The target is the bacterial microcompartment shell protein EutS: MNKERIIQEFVPGKQVTLAHLIAHPGEELAKKIGVPDAGAIGIMTLTPGETAMIAGDLAMKAADVHIGFLDRFSGALVIYGTVGAVEEALLQTVSGLGRLLNFTLCELTKS

The starting antibody Fv, numbered sequentially along each chain, is: VH: QVQLKQSGPGLVQPSQSLSITCTVSGFSLTNYDIHWVRQSPGKGLEWLGVIWSNGNTDYNTPFTSRLSINKDNSKSQVFFKMNSLQSNDTAIYYCARTLQPWLDYFDYWGQGTLVTVSA VL: DILLTQSPVILSVSPGERVSFSCRASQSVSIFLHWYQQRTNGSPRLLIKYILLLESGIPSRFSGSGSGTDFTLSINSVESEDIADYYCQQTDTLPWTFGAGTKLELK

Co-folded model of the target and the binder:
């Protein structure tokens, strides 16, 4: 069923396609992602891609996190900080995108 | 508190060089970029160039031959130098920051340095 | 270079009125449009980022809207402290550029 997606599923409105927290990622994974050793890494993907800039701004406003990576074309955002700060930043950013911009939201997932 | 403090006002003779130091506090130059913008009656607000957090620079095309921006991360200082000033370079010069390459708005500005080039 | 055309040059309004500032770009700048306020003898102050996001500490009477090439800054009830020049800025393409500004004055 999911493998039979048609092109219309890729003509999205405004949406958060991923919001994920990696707690205690370890030195090796943090290095592969290109961020400092941190308590947690947060990952978001968004459509349209340039709205990752808005998500990055909302995340930094919401909690004490740093941007590790942000790409306006792919819509990817990576943040890092303590587990609590990253979780708060992701939750507030998702909520803000829904409230301010009427994005279709997704649930925060964790690993 | 985030602050950008600029060196004081300047009177510059034609053909001389302008030097301004932007001293920052409350953030690290390894995480933020410093841009330079001037404001004149003739051209309004005009972006001059940037020193990125990694130390690379980009300059607005008209200024590439005479503008140099450098920094010392350990001293939290950014140095702006422009050569061969003429009267139409009279302006208020500002430093301002962004969190590049990620966020591209100027959330904090220096107080401005009035530079007068005598005719 | 992307040209930003602001209109009108001067807005004269009474306190409490709603006012709108126009900024038009010579080509699409996507979401990369920001608004600044500059009071007499002051440095520019960030008001609105990415068309519509209000900067911390900015009163909720300010709002932004638009898309692509046409952008609007609005004040829903002008106060005397809002007397200033207002500038739009694009950051889509280097060199970054500003509009020539709109002056807000009270009648």
């Amino acid at each position: 069923m999911n493998k039979e997606r048609i092109i219309q599923e890729f003509v999205p409105g405004k949406q958060v396609t991923l919001a994920h927290l990696i707690a205690h990622p370890g030195e090796e994974l943090a290095k592969k992602i290109g961020v400092p050793d941190a308590g947690a890494i947060g990952i978001m993907t968004l459509t349209p891609g340039e709205t990752a800039m808005i998500a990055g701004d909302l995340a930094m406003k919401a909690a004490d996190v740093h941007i590790g990576f942000l790409d306006r074309f792919s819509g990817a955002l990576v943040i890092y900080g303590t587990v609590g700060a990253v979780e708060e930043a992701l939750l507030q950013t998702v909520s803000g995108l829904g409230r301010l911009l009427n994005f279709t939201l997704c649930e925060l997932t964790k690993s | 508190q985030v602050q950008l403090k600029q060196s004081g006002p300047g009177l510059v003779q034609p053909s001389q060089s302008l030097s301004i130091t932007c001293t920052v506090s409350g953030f690290s130059l390894t995480n933020y970029d410093i841009h330079w913008v001037r404001q004149s009656p003739g051209k309004g607000l005009e972006w001059l160039g940037v020193i990125w957090s990694n130390g690379n620079t980009d300059y607005n095309t008209p200024f590439t031959s005479r503008l140099s921006i450098n920094k010392d991360n350990s001293k939290s200082q950014v140095f702006f130098k422009m050569n061969s000033l003429q009267s139409n370079d009279t302006a208020i010069y500002y430093c301002a920051r962004t969190l590049q390459p990620w966020l591209d708005y100027f959330d904090y500005w220096g107080q401005g340095t009035l530079v007068t080039v005598s005719a | 270079d992307i040209l930003l055309t602001q209109s009108p040059v001067i807005l004269s309004v009474s306190p409490g009125e709603r006012v709108s500032f126009s900024c038009r770009a010579s080509q699409s700048v996507s979401i990369f449009l920001h608004w600044y306020q500059q009071r007499t003898n002051g440095s520019p102050r960030l008001l609105i980022k990415y068309i519509l996001l209000l900067e911390s500490g900015i009163p909720s009477r300010f709002s932004g809207s638009g898309s692509g090439t046409d952008f609007t800054l609005s004040i829903n009830s002008v106060e005397s402290e809002d007397i200033a020049d207002y500038y739009c800025q694009q950051t889509d393409t280097l060199p970054w550029t500003f509009g020539a500004g709109t002056k807000l004055e009270l009648k």

All structures and mutational effects described here are computed predictions, not measurements.

The first variant, VH L103F in CDR-H3, is expected to enhance affinity. The leucine rests against EutS Asp57 and Ile67, whereas phenylalanine keeps both and also reaches Gly56, Met60 and Leu70. Its broad ring probably fills the space between the target's helix and strand more completely, aided by the absence of a side chain at Gly56. This variant becomes the incumbent.

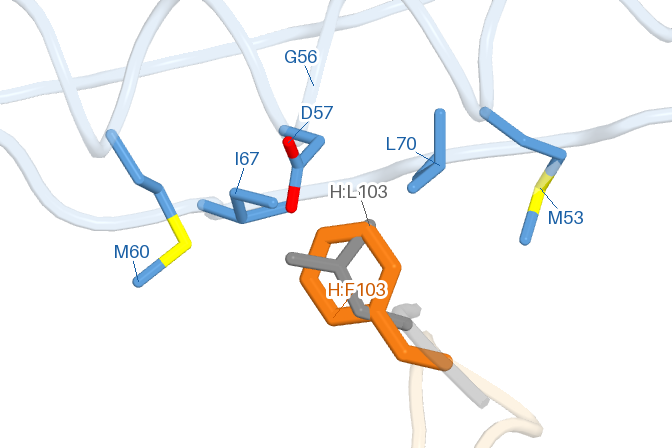
VH L103F with EutS Met53, Gly56, Asp57, Met60, Ile67 and Leu70, showing the old side chain in gray, the new one in orange and target residues in blue. The close-ups each come from a single predicted structure, whose polar contacts are dashed; the text goes by what most predictions agree on, which may be fewer bonds.

With VL F32R in CDR-L1, predicted affinity decreases sharply. The incumbent's phenylalanine lies against EutS Glu50, Met53 and Arg72, but the arginine variant cannot be placed reliably on the target. A flexible, charged side chain is presumably a poor substitute for the ring's packing, even with a glutamate nearby.

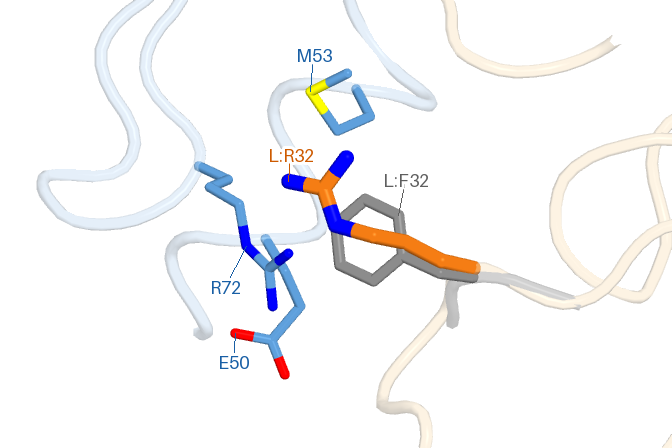
VL F32R laid onto the incumbent's pose, with EutS Glu50, Met53 and Arg72.

VH F103M is expected to hurt badly. It removes the ring that spans EutS Gly56, Asp57, Met60, Ile67 and Leu70, and the binding mode becomes uncertain. Hydrophobicity alone seems insufficient here, although the contacts do not explain why methionine is so disruptive when leucine supports a defined complex.

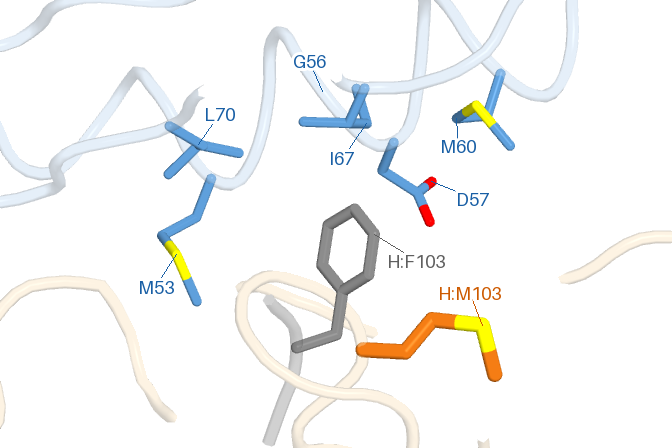
VH F103M with EutS Met53, Gly56, Asp57, Met60, Ile67 and Leu70.

VL S30F in CDR-L1 leaves predicted affinity essentially unchanged. Serine hydrogen-bonds to EutS Glu50, and phenylalanine instead leans against the same residue. The two interactions appear roughly interchangeable, and the incumbent is retained.

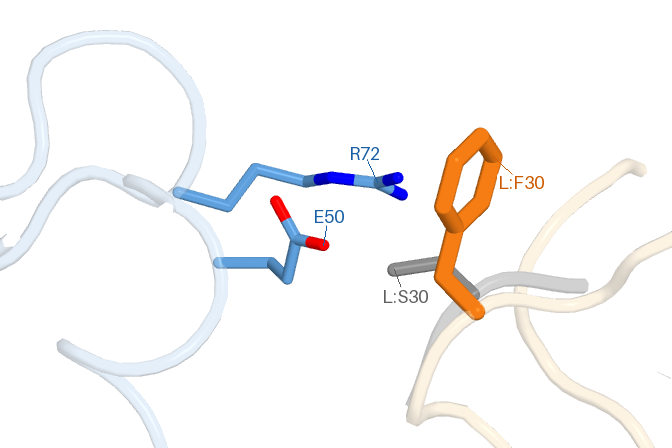
VL S30F with EutS Glu50 and Arg72.

A large drop in predicted affinity follows VL F32W. Where phenylalanine sits against EutS Glu50, Met53 and Arg72, tryptophan yields no well-defined complex. Aromatic character is apparently not enough, which suggests that the site is sensitive to the size and shape of the ring.

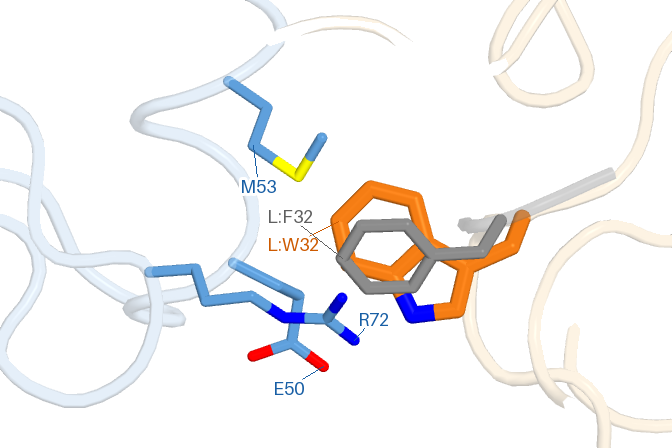
VL F32W with EutS Glu50, Met53 and Arg72.

Together, VL S30D and F32G are expected to reduce affinity greatly. Aspartate puts a negative charge in place of the hydrogen-bond partner of EutS Glu50, while glycine removes the ring that meets Glu50, Met53 and Arg72. Repulsion and lost packing are both plausible causes, but the variant has no dependable bound structure and the two effects cannot be separated.

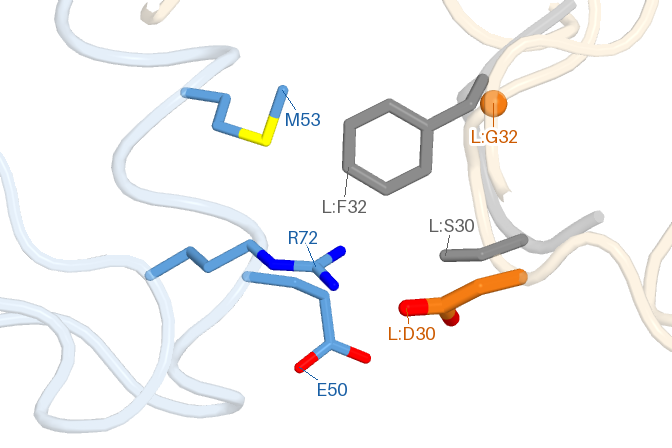
VL S30D and F32G with EutS Glu50, Met53 and Arg72.

VL I31F, also in CDR-L1, is expected to hurt. Isoleucine contacts EutS Glu50 and Ile54, and phenylalanine adds Thr51, but elsewhere VH Trp102 loses touch with EutS Gly68. The new side chain may fit the helix less well and shift the Fv, so an added contact need not be a benefit.

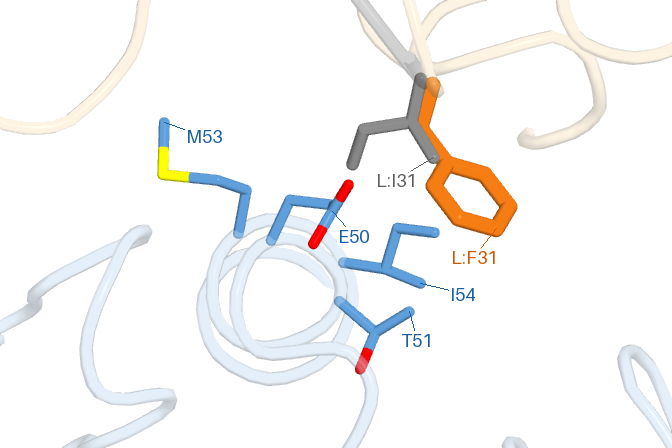
VL I31F with EutS Glu50, Thr51, Met53 and Ile54.

Predicted affinity decreases steeply with VL F32Q. Glutamine still reaches EutS Met53 but gives up the ring's contacts with Glu50 and Arg72. Taken with the earlier replacements, this points to a specific fit for phenylalanine that charged, polar and bulkier side chains do not reproduce.

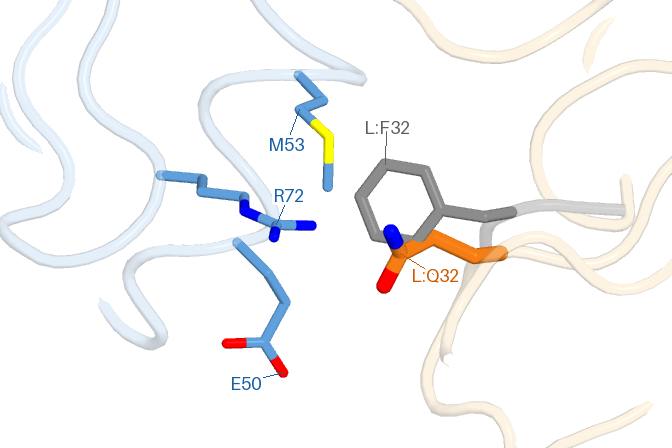
VL F32Q with EutS Glu50, Met53 and Arg72.

With the framework mutation VL K49E, predicted affinity increases. Lysine forms a salt bridge with EutS Asp57 but lies near the like-charged Lys61. Glutamate reverses this arrangement, pairing with Lys61 while remaining against the like-charged Asp57. In addition, VL Glu55 gains a salt bridge to EutS Lys61 and VL Tyr50 reaches EutS Asp57, although VL Leu54 loses its backbone hydrogen bond to that lysine. The acidic partners for Lys61 and the extra packing seem to outweigh the losses, and this variant becomes the incumbent.

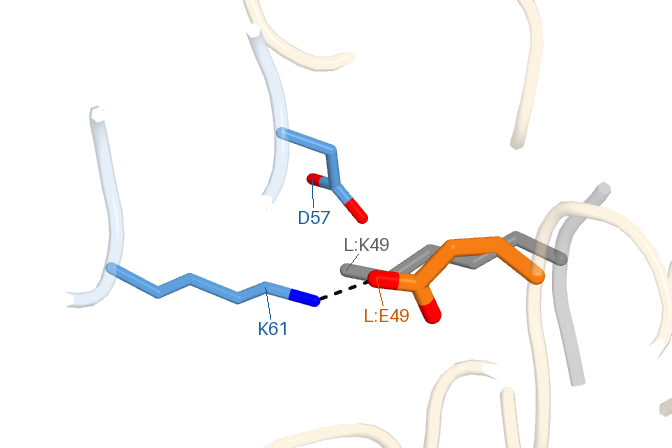
VL K49E with EutS Asp57 and Lys61.

VH I34V in CDR-H1 is expected to be neutral. Neither side chain makes lasting contact with the target. VH Gln100 newly touches EutS Met60, but without evident benefit, and the mutation is not carried forward.

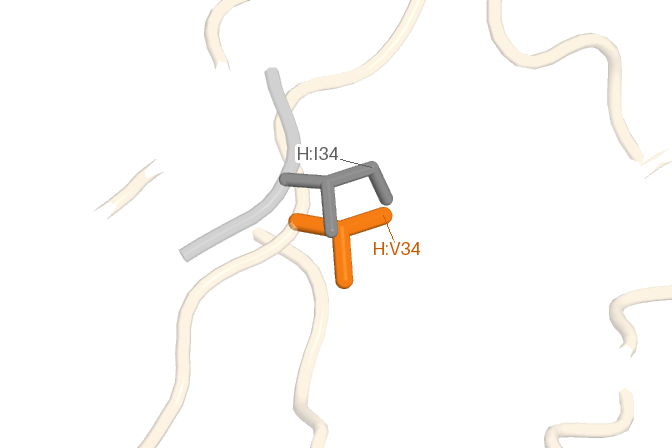
VH I34V, with no target residue close enough to be drawn.

Combining the reversion VH F103L with VL L52M in CDR-L2 is expected to reduce affinity. VH Leu103 keeps EutS Asp57 and Ile67 but loses Gly56, Met60 and Leu70. VL Leu52 touches EutS Leu100 and Leu101, whereas methionine retains only Leu101. Given the first variant, loss of the ring is a likely contributor, though the share due to L52M is unknown.

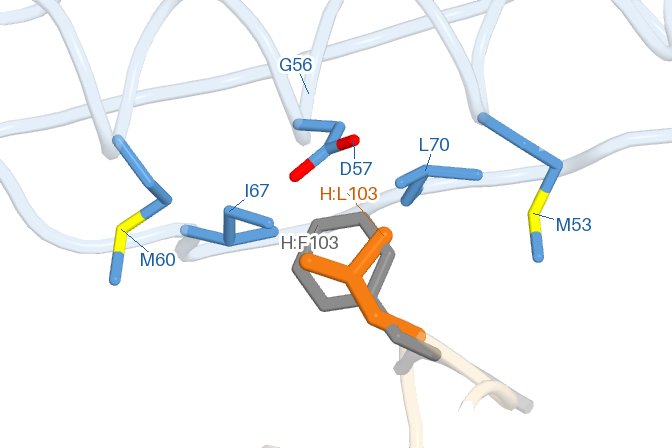
VH F103L with EutS Met53, Gly56, Asp57, Met60, Ile67 and Leu70.

The pairing of VH P101R in CDR-H3 with VL S30Y is expected to help. Neither proline nor arginine at VH 101 engages the target consistently, while the tyrosine trades serine's hydrogen bond to EutS Glu50 for packing against it. Phenylalanine makes a similar trade to no effect, so the contacts do not explain the gain and neither mutation can be credited alone. Both pass into the new incumbent.

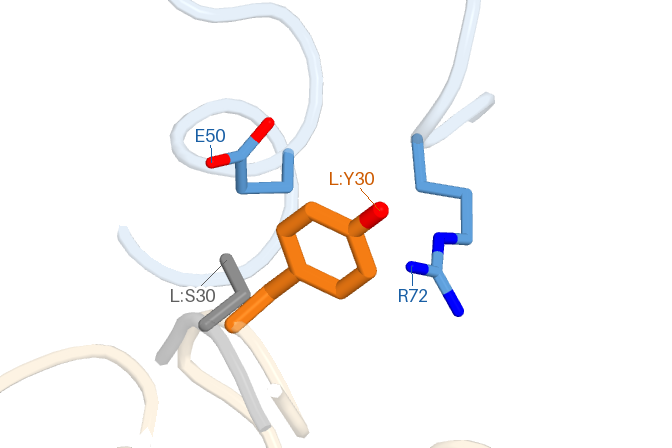
VL S30Y with EutS Glu50 and Arg72.

Predicted affinity decreases when VL I31L is combined with VL L53P in CDR-L2. At position 31, leucine keeps EutS Glu50 and Ile54 but exchanges Met53 for Thr51. The proline gives up the contacts of VL Leu53 with EutS Ile54 and Asp57, and VL Tyr50 also parts from Asp57. New interactions do not compensate: VH Tyr105 hydrogen-bonds to EutS Lys61, VL Leu52 meets EutS Ile54, and VL Leu54 meets EutS Asp57. The loops may settle differently on the helix, and either mutation could be responsible.

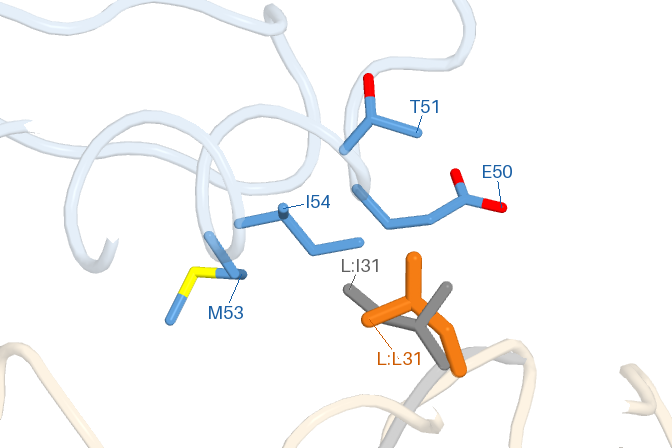
VL I31L with EutS Glu50, Thr51, Met53 and Ile54.

VL E55Q in CDR-L2 makes no appreciable difference to predicted affinity. The glutamate's salt bridge with EutS Lys61 gives way to a glancing contact. This bridge appears dispensable, perhaps because VL Glu49 already pairs with the same lysine. The incumbent keeps its glutamate.

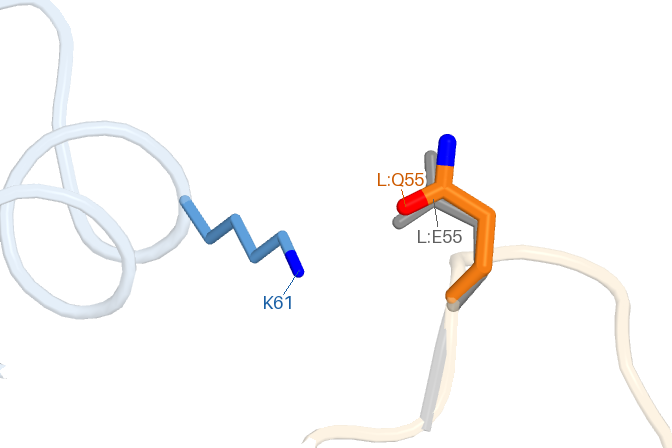
VL E55Q with EutS Lys61.

VL Y50W in CDR-L2 is expected to reduce affinity. Both rings lie against EutS Met53, Ile54 and Asp57, and VH Leu99 even gains contact with EutS Met60. The contacts therefore do not account for the loss, though tyrosine's shape or hydroxyl may suit this helical face better.

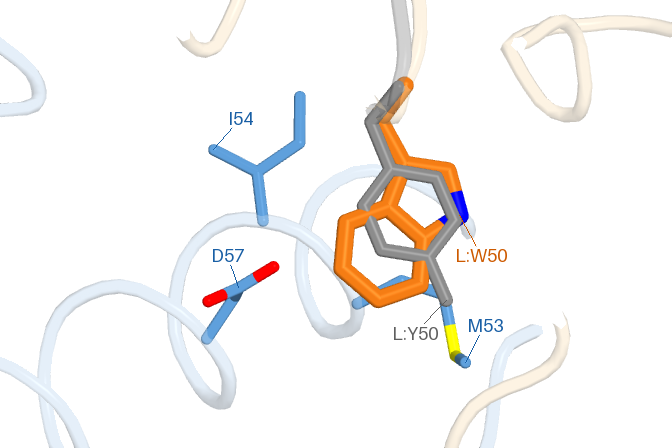
VL Y50W with EutS Met53, Ile54 and Asp57.

For VL Y50K, predicted affinity decreases drastically. Without the tyrosine over EutS Met53, Ile54 and Asp57, no convincing bound arrangement emerges. Lysine could in principle pair with Asp57, but a ring of suitable size seems to matter more than a complementary charge.

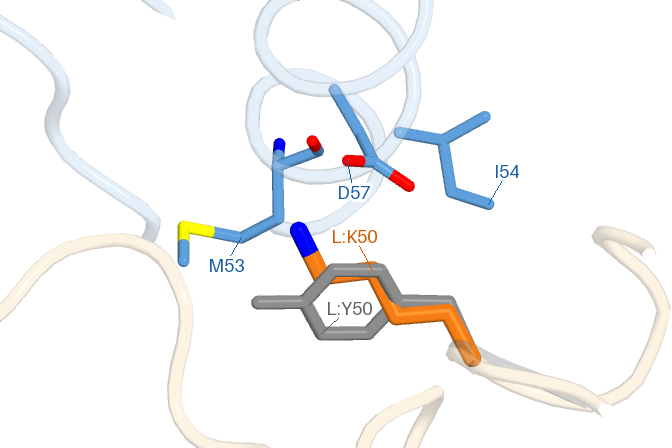
VL Y50K laid onto the incumbent's pose, with EutS Met53, Ile54 and Asp57.

The best design overall carries VH P101R and L103F with VL S30Y and K49E. Its interface is modelled with confidence, and its predicted affinity is far higher than that of the starting Fv. Its sequence is: VH: QVQLKQSGPGLVQPSQSLSITCTVSGFSLTNYDIHWVRQSPGKGLEWLGVIWSNGNTDYNTPFTSRLSINKDNSKSQVFFKMNSLQSNDTAIYYCARTLQRWFDYFDYWGQGTLVTVSA VL: DILLTQSPVILSVSPGERVSFSCRASQSVYIFLHWYQQRTNGSPRLLIEYILLLESGIPSRFSGSGSGTDFTLSINSVESEDIADYYCQQTDTLPWTFGAGTKLELK

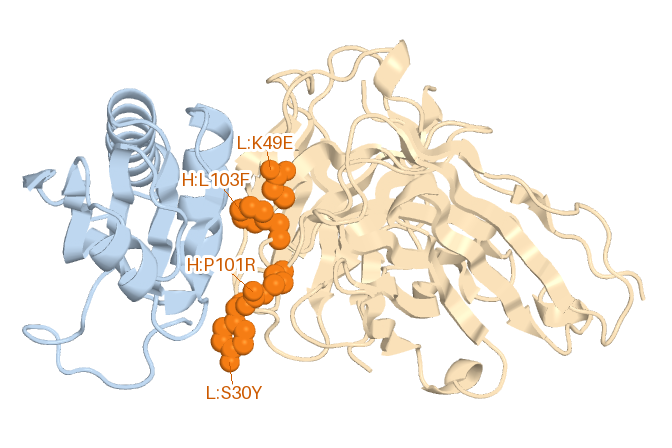
The final complex, with EutS in pale blue, the Fv in pale orange and side chains that differ from the start as orange spheres.

Against EutS, the predictions favor well-fitted aromatic rings along the helix running from Glu50 to Lys61 and the neighboring strand. The clearest preferences are for phenylalanine at VH 103, bridging helix and strand; phenylalanine at VL 32, against EutS Glu50, Met53 and Arg72; and tyrosine at VL 50, over EutS Met53, Ile54 and Asp57. The aliphatic VL Ile31 and Leu53 are best retained around EutS Ile54, although the latter is only changed alongside another mutation. VH Trp102 on the strand, VH Tyr105 hydrogen-bonded to EutS Asp57 and VL Asp92 paired with EutS Arg72 also support the modelled interface, but their requirements are untested.

Near EutS Lys61, the predictions favor glutamate over lysine at VL 49, while the charge at VL 55 is optional. VL 30 accepts serine or an aromatic residue, with tyrosine favored in combination with VH Arg101. The changes to avoid are flexible or charged replacements for the key rings, enlargement to tryptophan at VL 32 or 50, and phenylalanine at VL 31.